The target is a bacterial hemerythrin-like domain-containing protein.

Target sequence: MQFIVWSDFFSTGINYIDGQHKKLIDIANDFHASVKNNANKSTMFSILNHLVSYAEEHFADEELIMRKAGVSAEHFEYHKDLHEKLTLSVFELNSELERGEPKTLHEIEVFLNDWLIKHILEEDRKMLPYSAKLKNYNPMMN

Starting minibinder: SVEELERQFRAFVAEVEDLPAGDPKLQRSLRYYPRLQRRLIKAARSGENREKVRRLLEQLAAHFRRKLRARLQ

The predicted pose of the binder on its target:
Amino acid sequence: MQFIVWSDFFSTGINYIDGQHKKLIDIANDFHASVKNNANKSTMFSILNHLVSYAEEHFADEELIMRKAGVSAEHFEYHKDLHEKLTLSVFELNSELERGEPKTLHEIEVFLNDWLIKHILEEDRKMLPYSAKLKNYNPMMN
Amino acid sequence: SVEELERQFRAFVAEVEDLPAGDPKLQRSLRYYPRLQRRLIKAARSGENREKVRRLLEQLAAHFRRKLRARLQ
Repeated sequence: MQFIVWSDFFSTGINYIDGQHKKLIDIANDFHASVKNNANKSTMFSILNHLVSYAEEHFADEELIMRKAGVSAEHFEYHKDLHEKLTLSVFELNSELERGEPKTLHEIEVFLNDWLIKHILEEDRKMLPYSAKLKNYNPMMN
Repeated sequence: SVEELERQFRAFVAEVEDLPAGDPKLQRSLRYYPRLQRRLIKAARSGENREKVRRLLEQLAAHFRRKLRARLQ
């Protein structure tokens, strides 16, 4: 079964962001499965690199949408700081795995939950009050 | 050294700014790298573990250059 299952409770009210969160969940579940099944390190690195690459694009899009929504400067800067920390934490995990540092499945589960679900629930959903005019906004359309 | 990493940072920023405007998602993502690099350089200057910071900066540079090459092919 999948480690993380999408719930409508995770919704930000913005379809573009929710779609990206569902994709991040899919990639996170792939990484979790690779660890659980003792996949070779090349497979784990490939999935983790995919997670990083998609997360970078998602965080950039989310920040653009936050500006469009008109969140306060304080909220925007705090959220940007969290995005930088989250992105670097994945690079740090990748570095640790490359050096052969062992990680238990439980440590990976805590990392993924804190990295993705806690951030969504505690931070990204703060966009809900702004979402009425942005429900179908697509930053790729200008 | 930190100075070499800063020079690499400025070169990367110049590469990103010269990219053709045709993939706005790629452009936004690639502009994210200077923020991360700047954060790490500040950490190294304030006395954080410099070897850890150096390894992370090398991984960031490799990752973003790999991403850039994939989009230009």

All structures and binding effects here are model predictions, so experiments might show something different.

How would you categorise L56I, H63I and K67I together: affinity-enhancing, affinity-reducing or affinity-neutral?

Result: Strongly affinity-reducing in the prediction, so the starting design remains the parent sequence. On binder helix 3, Leu56 and His63 touch target Phe91, His63 hydrogen-bonds to Glu56, and Lys67 forms salt bridges with Glu56 and Glu57. Isoleucine cannot make those polar bonds, which may explain why the variant has no reliable placement.

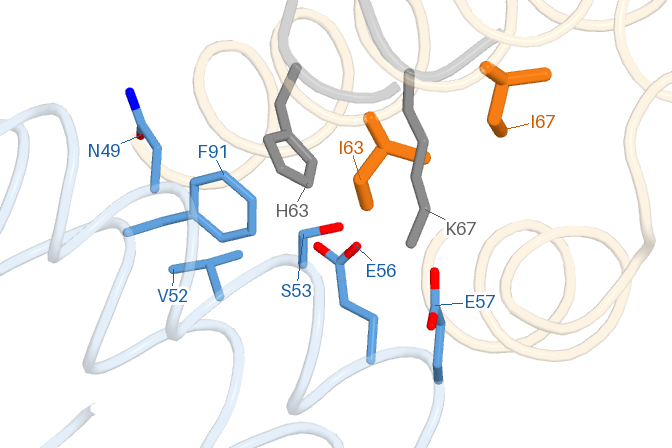
H63I and K67I overlaid on the parent's pose near target Glu56, Glu57 and Phe91, with old side chains gray, new ones orange and target residues blue. Only one of the repeated predictions is pictured each time, with dashes for its possible hydrogen bonds; the text goes by what most predictions agree on, which may be fewer bonds.

Do Q59L, L60I and F64Y loosen the binder's hold on the target?

Result: Yes, the predicted hold is greatly reduced, and the parent stays. Along helix 3, Gln59 hydrogen-bonds to target Glu98, Leu60 touches Phe91 and Phe64 meets Glu56. Leucine cannot keep that hydrogen bond, but the variant's position is too uncertain to assign blame.

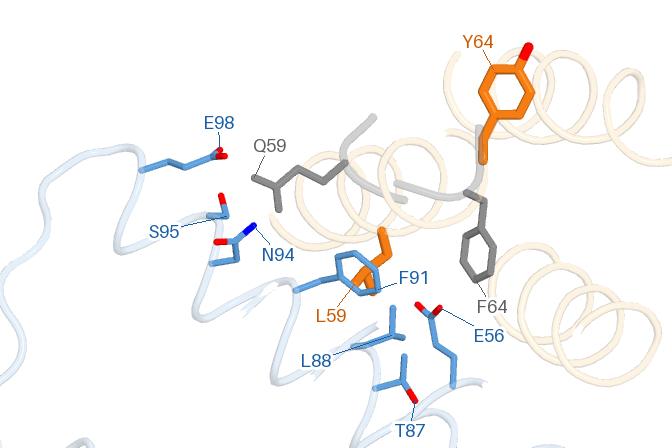
F64Y and Q59L overlaid on the parent's pose, with target Glu56, Phe91 and Glu98.

Do E17R, Y32F and L60I strengthen binding?

Result: Yes, predicted binding strengthens, and all three enter the parent sequence. On helix 2, Tyr32 hydrogen-bonds to target Thr87 and the His83 backbone. Phe32 lacks the hydroxyl and instead nestles against Glu56, Phe59, His83 and Thr87, suggesting that this spot suits a nonpolar ring. Ile60 keeps the Phe91 contact, and position 17 on helix 1 has no lasting contact either way. No single substitution can be credited.

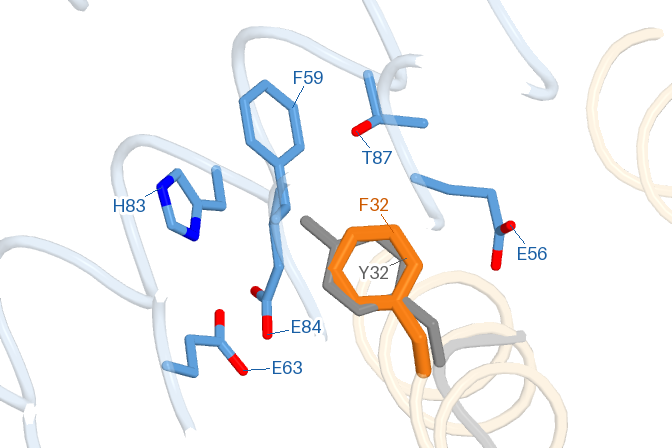
Y32F with target Glu56, Phe59, His83 and Thr87.

Is binding better after R28E, F32L and H63F, or not?

Result: It is predicted to be much worse, with no dependable pose, and none is kept. Arg28 on binder helix 2 pairs with target Asp61, which glutamate would probably repel. The variant also removes the Phe32 ring and replaces His63, which lies against target Val52, Ser53 and Phe91.

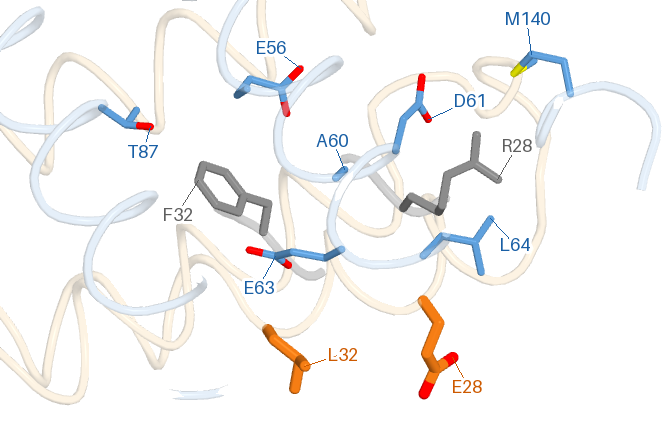
F32L and R28E overlaid on the parent's pose, with target Asp61 and Thr87.

Which category fits L36A, R39N and H63N: enhancing, reducing or neutral?

Result: Computed affinity is sharply reduced, so the parent stands. On helix 2, Leu36 covers target Thr87 and Leu88, while Arg39 forms salt bridges with Asp81 and Glu84. Shortening both, along with His63, plausibly sacrifices nonpolar contact and charge pairing, though the new pose is unreliable.

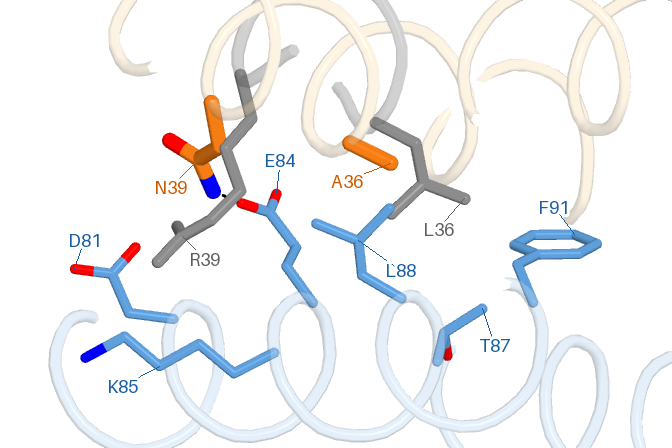
R39N and L36A with target Asp81, Glu84 and Leu88.

May I ask whether R35K, L36G and L40Q reduce the binder's hold?

Result: Yes, the modelled hold drops steeply, and the variant is discarded without a trustworthy pose. All three lie on helix 2. Arg35 pairs with target Glu63 and Glu84, a geometry lysine may not reproduce. Leu36 and Leu40 both touch target Leu88, which glycine and polar glutamine would cover poorly. Glycine may also destabilise the helix.

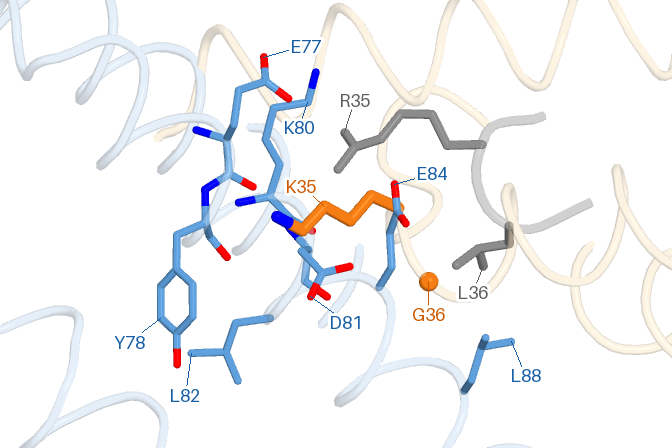
R35K and L36G overlaid on the parent's pose, with target Lys80, Glu84 and Leu88.

Do Q59M, H63V and R71H make binding stronger?

Result: No, predicted binding gets far weaker, and the parent is retained. The helix 3 substitutions threaten Gln59's hydrogen bond to target Glu98, His63's fit against Phe91 and Arg71's salt bridge with Glu57. With no credible placement, their effects cannot be separated.

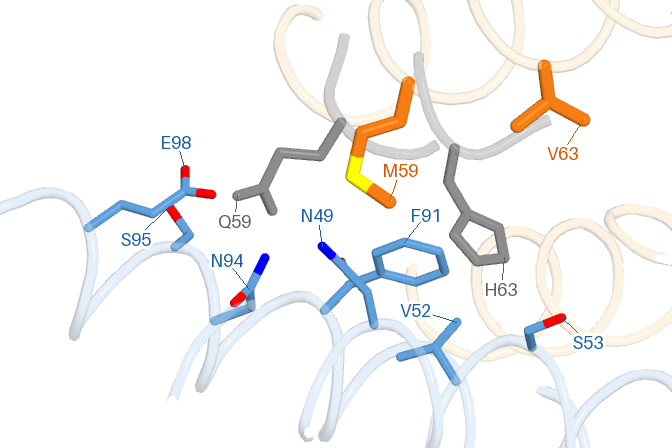
H63V and Q59M overlaid on the parent's pose, with target Val52, Phe91 and Glu98.

Is binding better with Q59M, H63F and R71H?

Result: No, it is computed to be far worse, again without a reliable pose or a change of parent. Offering target Phe91 a ring at binder position 63, in place of valine, does not rescue the combination. The two shared substitutions could be responsible, or both replacements for histidine may fit badly.

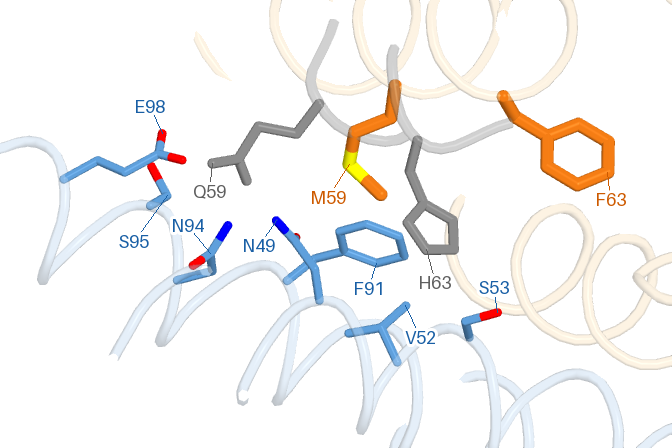
H63F and Q59M overlaid on the parent's pose, with target Val52, Phe91 and Glu98.

Would you class F32H, H63W and R71K as enhancing, reducing or neutral?

Result: Strongly reducing for predicted affinity, so none carries forward. Binder His32 hydrogen-bonds to target Glu56 and touches Glu84, but gives up Phe59, His83 and Thr87. Trp63 keeps histidine's neighbours and adds Glu56, while Lys71 loses the Glu57 salt bridge. Binder Arg35 also lets go of target Glu63 and the Lys80 backbone. The new contacts apparently cannot offset these losses.

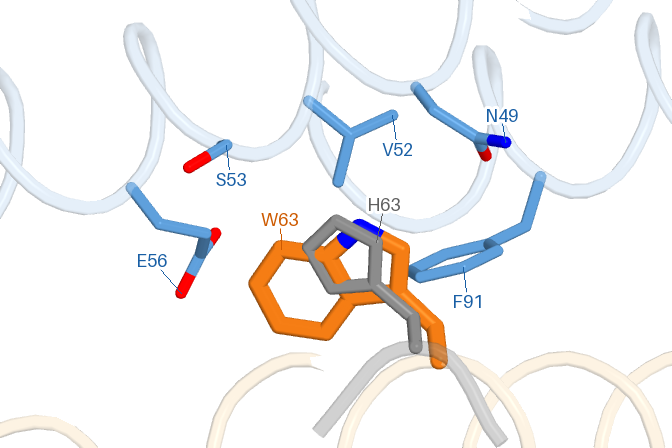
H63W with target Val52, Ser53, Glu56 and Phe91.

Is the hold reduced by R35K, K52T and I60S?

Result: Yes, severely in the prediction, and the parent stays. Besides altering Arg35, the variant removes the helix 3 salt bridge from Lys52 to target Glu92 and leaves a small polar serine to face Phe91. Any of these could explain its uncertain placement.

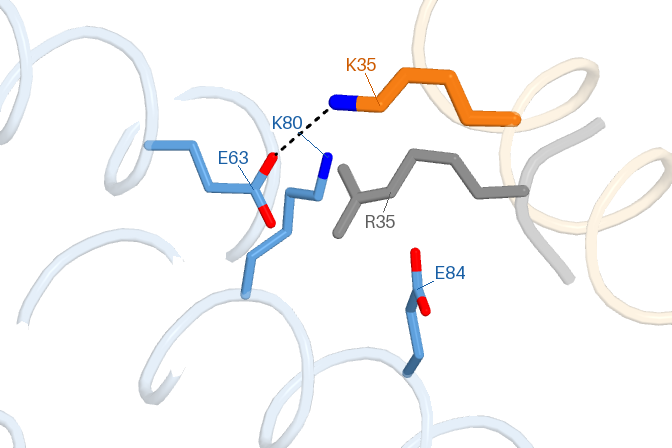
R35K with target Glu63, Lys80 and Glu84.

Do F32H, Y33R and I60L strengthen binding to the target?

Result: No, modelled binding weakens greatly, leaving no dependable pose, and all are dropped. Binder Phe32 and Tyr33 both lean on target Glu56, and Ile60 on Phe91. Leucine already reaches Phe91 in the starting design, so the more polar replacements on helix 2 seem likelier causes.

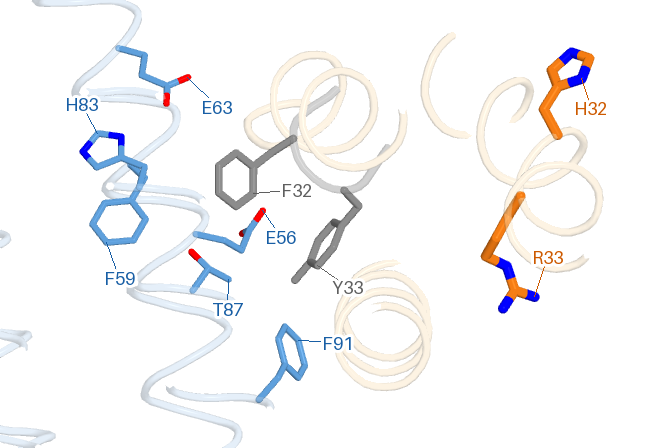
F32H and Y33R overlaid on the parent's pose, with target Glu56, Phe59 and His83.

After R35Q, I60L and K67R, is binding better or not?

Result: Not better. It is predicted to be much worse, and the parent stands. Neutral glutamine cannot replace Arg35's salt bridges to target Glu63 and Glu84. Arginine preserves Lys67's charge beside Glu56 and Glu57, and leucine keeps position 60 nonpolar, but the pose is too doubtful to clear either.

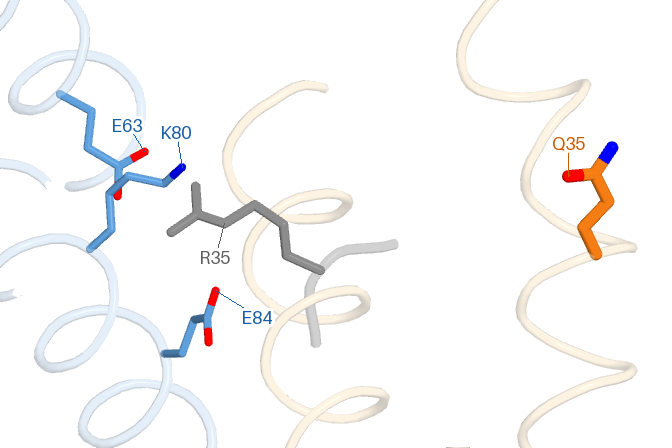
R35Q overlaid on the parent's pose, with target Glu63, Lys80 and Glu84.

Are K25R, S29D and K67T affinity-enhancing, affinity-reducing or affinity-neutral?

Result: Heavily affinity-reducing as computed, with no reliable placement, so none is adopted. On helix 2, Lys25 touches target Glu57 and Ser29 hydrogen-bonds to Glu56. Aspartate brings negative charge to this acidic pair just as threonine removes Lys67's positive charge, making repulsion a plausible cause.

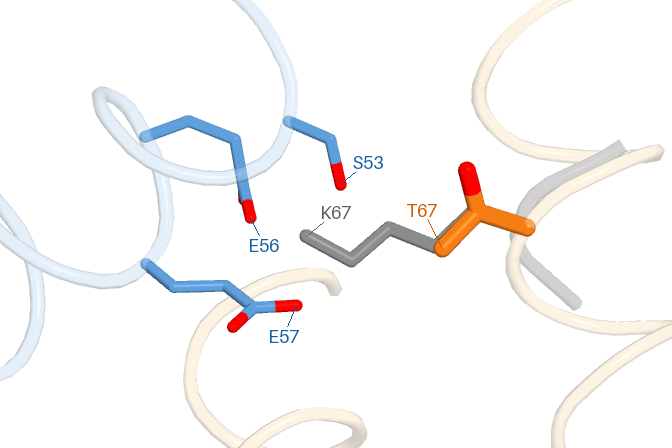
K67T overlaid on the parent's pose, with target Ser53, Glu56 and Glu57.

Might R28Q, F32V and R39L reduce how well the binder holds on?

Result: Yes, the predicted hold is far weaker, and the parent is unchanged. Helix 2 loses the arginines that pair with target Asp61, Asp81 and Glu84, and valine is probably too short to fill Phe32's place. No convincing pose emerges.

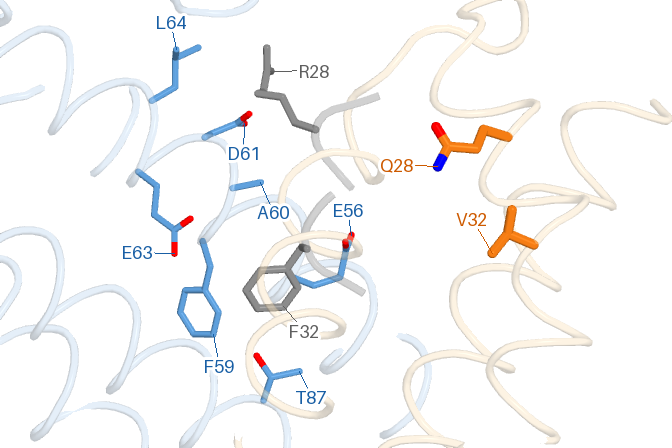
R28Q and F32V overlaid on the parent's pose, with target Phe59, Asp61 and Thr87.

Is binding strengthened by Y33R, N49D and Q59A?

Result: No, computed binding falls sharply, the pose is uncertain, and the variant is set aside. Binder Tyr33's ring no longer meets target Glu56, and alanine is unlikely to reach Gln59's partners, Ser95 and Glu98. Binder Asn49, in a loop, has no lasting target contact to lose.

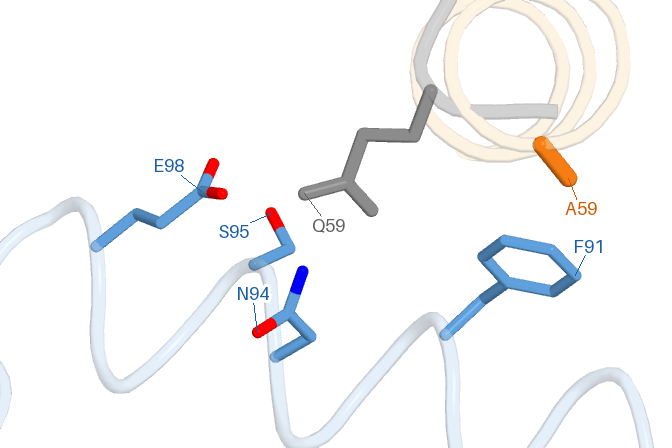
Q59A overlaid on the parent's pose, with target Ser95 and Glu98.

Is binding any better after Q59M, I60L and L68I?

Result: No, it is modelled as much worse, so the parent stays. These helix 3 substitutions look mild: position 60 remains nonpolar beside target Phe91, and Leu68 makes no consistent contact. Losing Gln59's bond to Glu98 may contribute, but the old contacts do not fully explain why placement becomes unreliable.

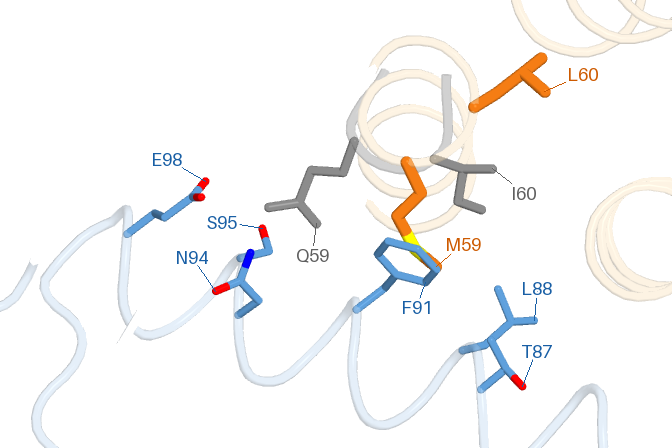
Q59M and I60L overlaid on the parent's pose, with target Phe91, Ser95 and Glu98.

How do V13L, S46Q and E51A classify: enhancing, reducing or neutral?

Result: Affinity-enhancing in the prediction, and all three join the parent sequence. These positions, on helices 1, 2 and 3 respectively, make no lasting target contact before or after. Elsewhere, binder Leu36 gains target Phe91 and His63 gains target Asn49, while Lys25 leaves Glu57. An indirect adjustment of the helices is possible, but the contacts do not establish the cause.

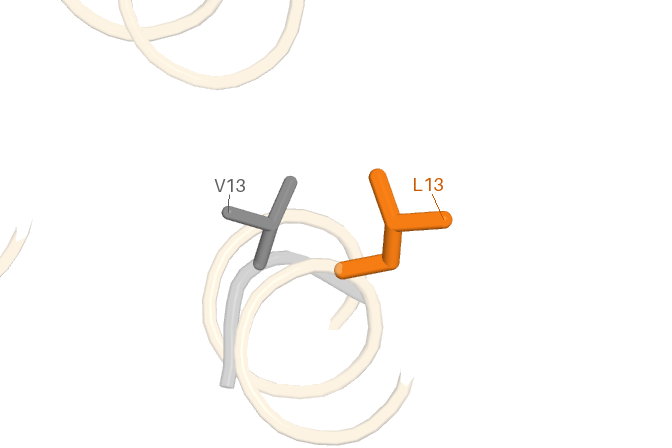
V13L with the old binder overlaid on the new pose and no target residue near enough to draw.

Do L19K, Q27E and Q59L reduce the hold on the target?

Result: Yes, the predicted hold is reduced, and none is kept. Binder positions 19, in a loop, and 27, on helix 2, stay out of steady contact. Gln59 now touches target Phe91 and Ser95, whereas Leu59 keeps only Ser95. Binder Leu36 also loses Phe91, so poorer coverage of that ring may be the reason.

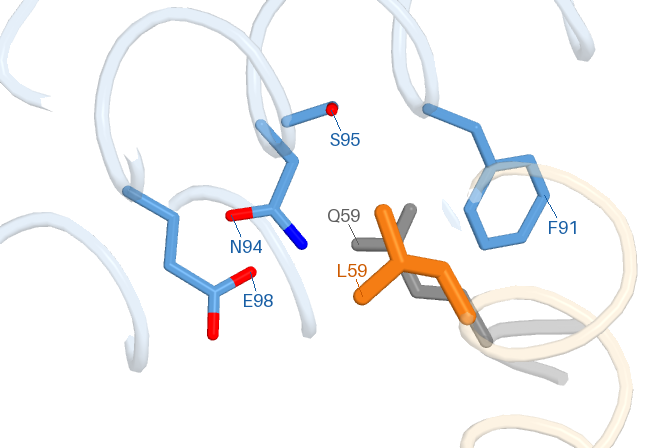
Q59L with target Phe91, Ser95 and Glu98.

The best design overall carries V13L, E17R, Y32F, S46Q, E51A and L60I. It has a confidently modelled interface and is predicted to bind far better than the start.

Final sequence: SVEELERQFRAFLAEVRDLPAGDPKLQRSLRFYPRLQRRLIKAARQGENRAKVRRLLEQIAAHFRRKLRARLQ

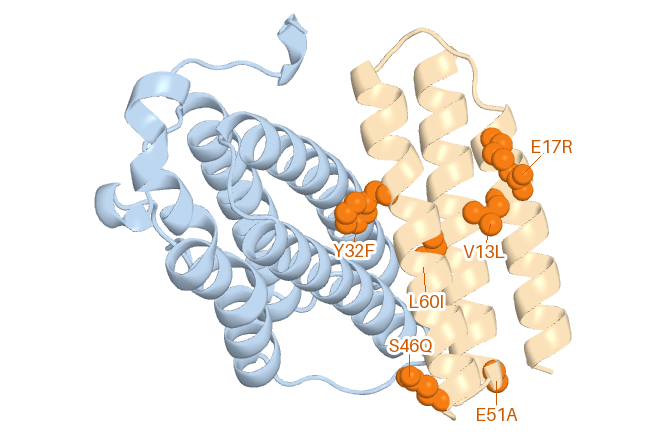
The final complex, with the target pale blue, the binder pale orange and side chains that differ from the start as orange spheres.

What does this target want from a binder?

The predictions favor a nonpolar centre on helices 2 and 3: Phe32 against target Phe59, His83 and Thr87, Leu36 and Leu40 over Leu88, and Leu36, Leu56 and Ile60 around Phe91. Binder Gln59 and His63 also border Phe91, and every variant replacing either fares worse.

Around that centre, they favor positive binder side chains facing target acids: Lys25 and Arg28 at Asp61, Arg35 at Glu63 and Glu84, Arg39 at Asp81 and Glu84, Lys52 at Glu92, and Lys67 at Glu56 and Glu57. They disfavor shrinking the central side chains, making them polar, removing these charges or placing acids opposite acids. Because the substitutions come in groups, these preferences remain inferences about each position.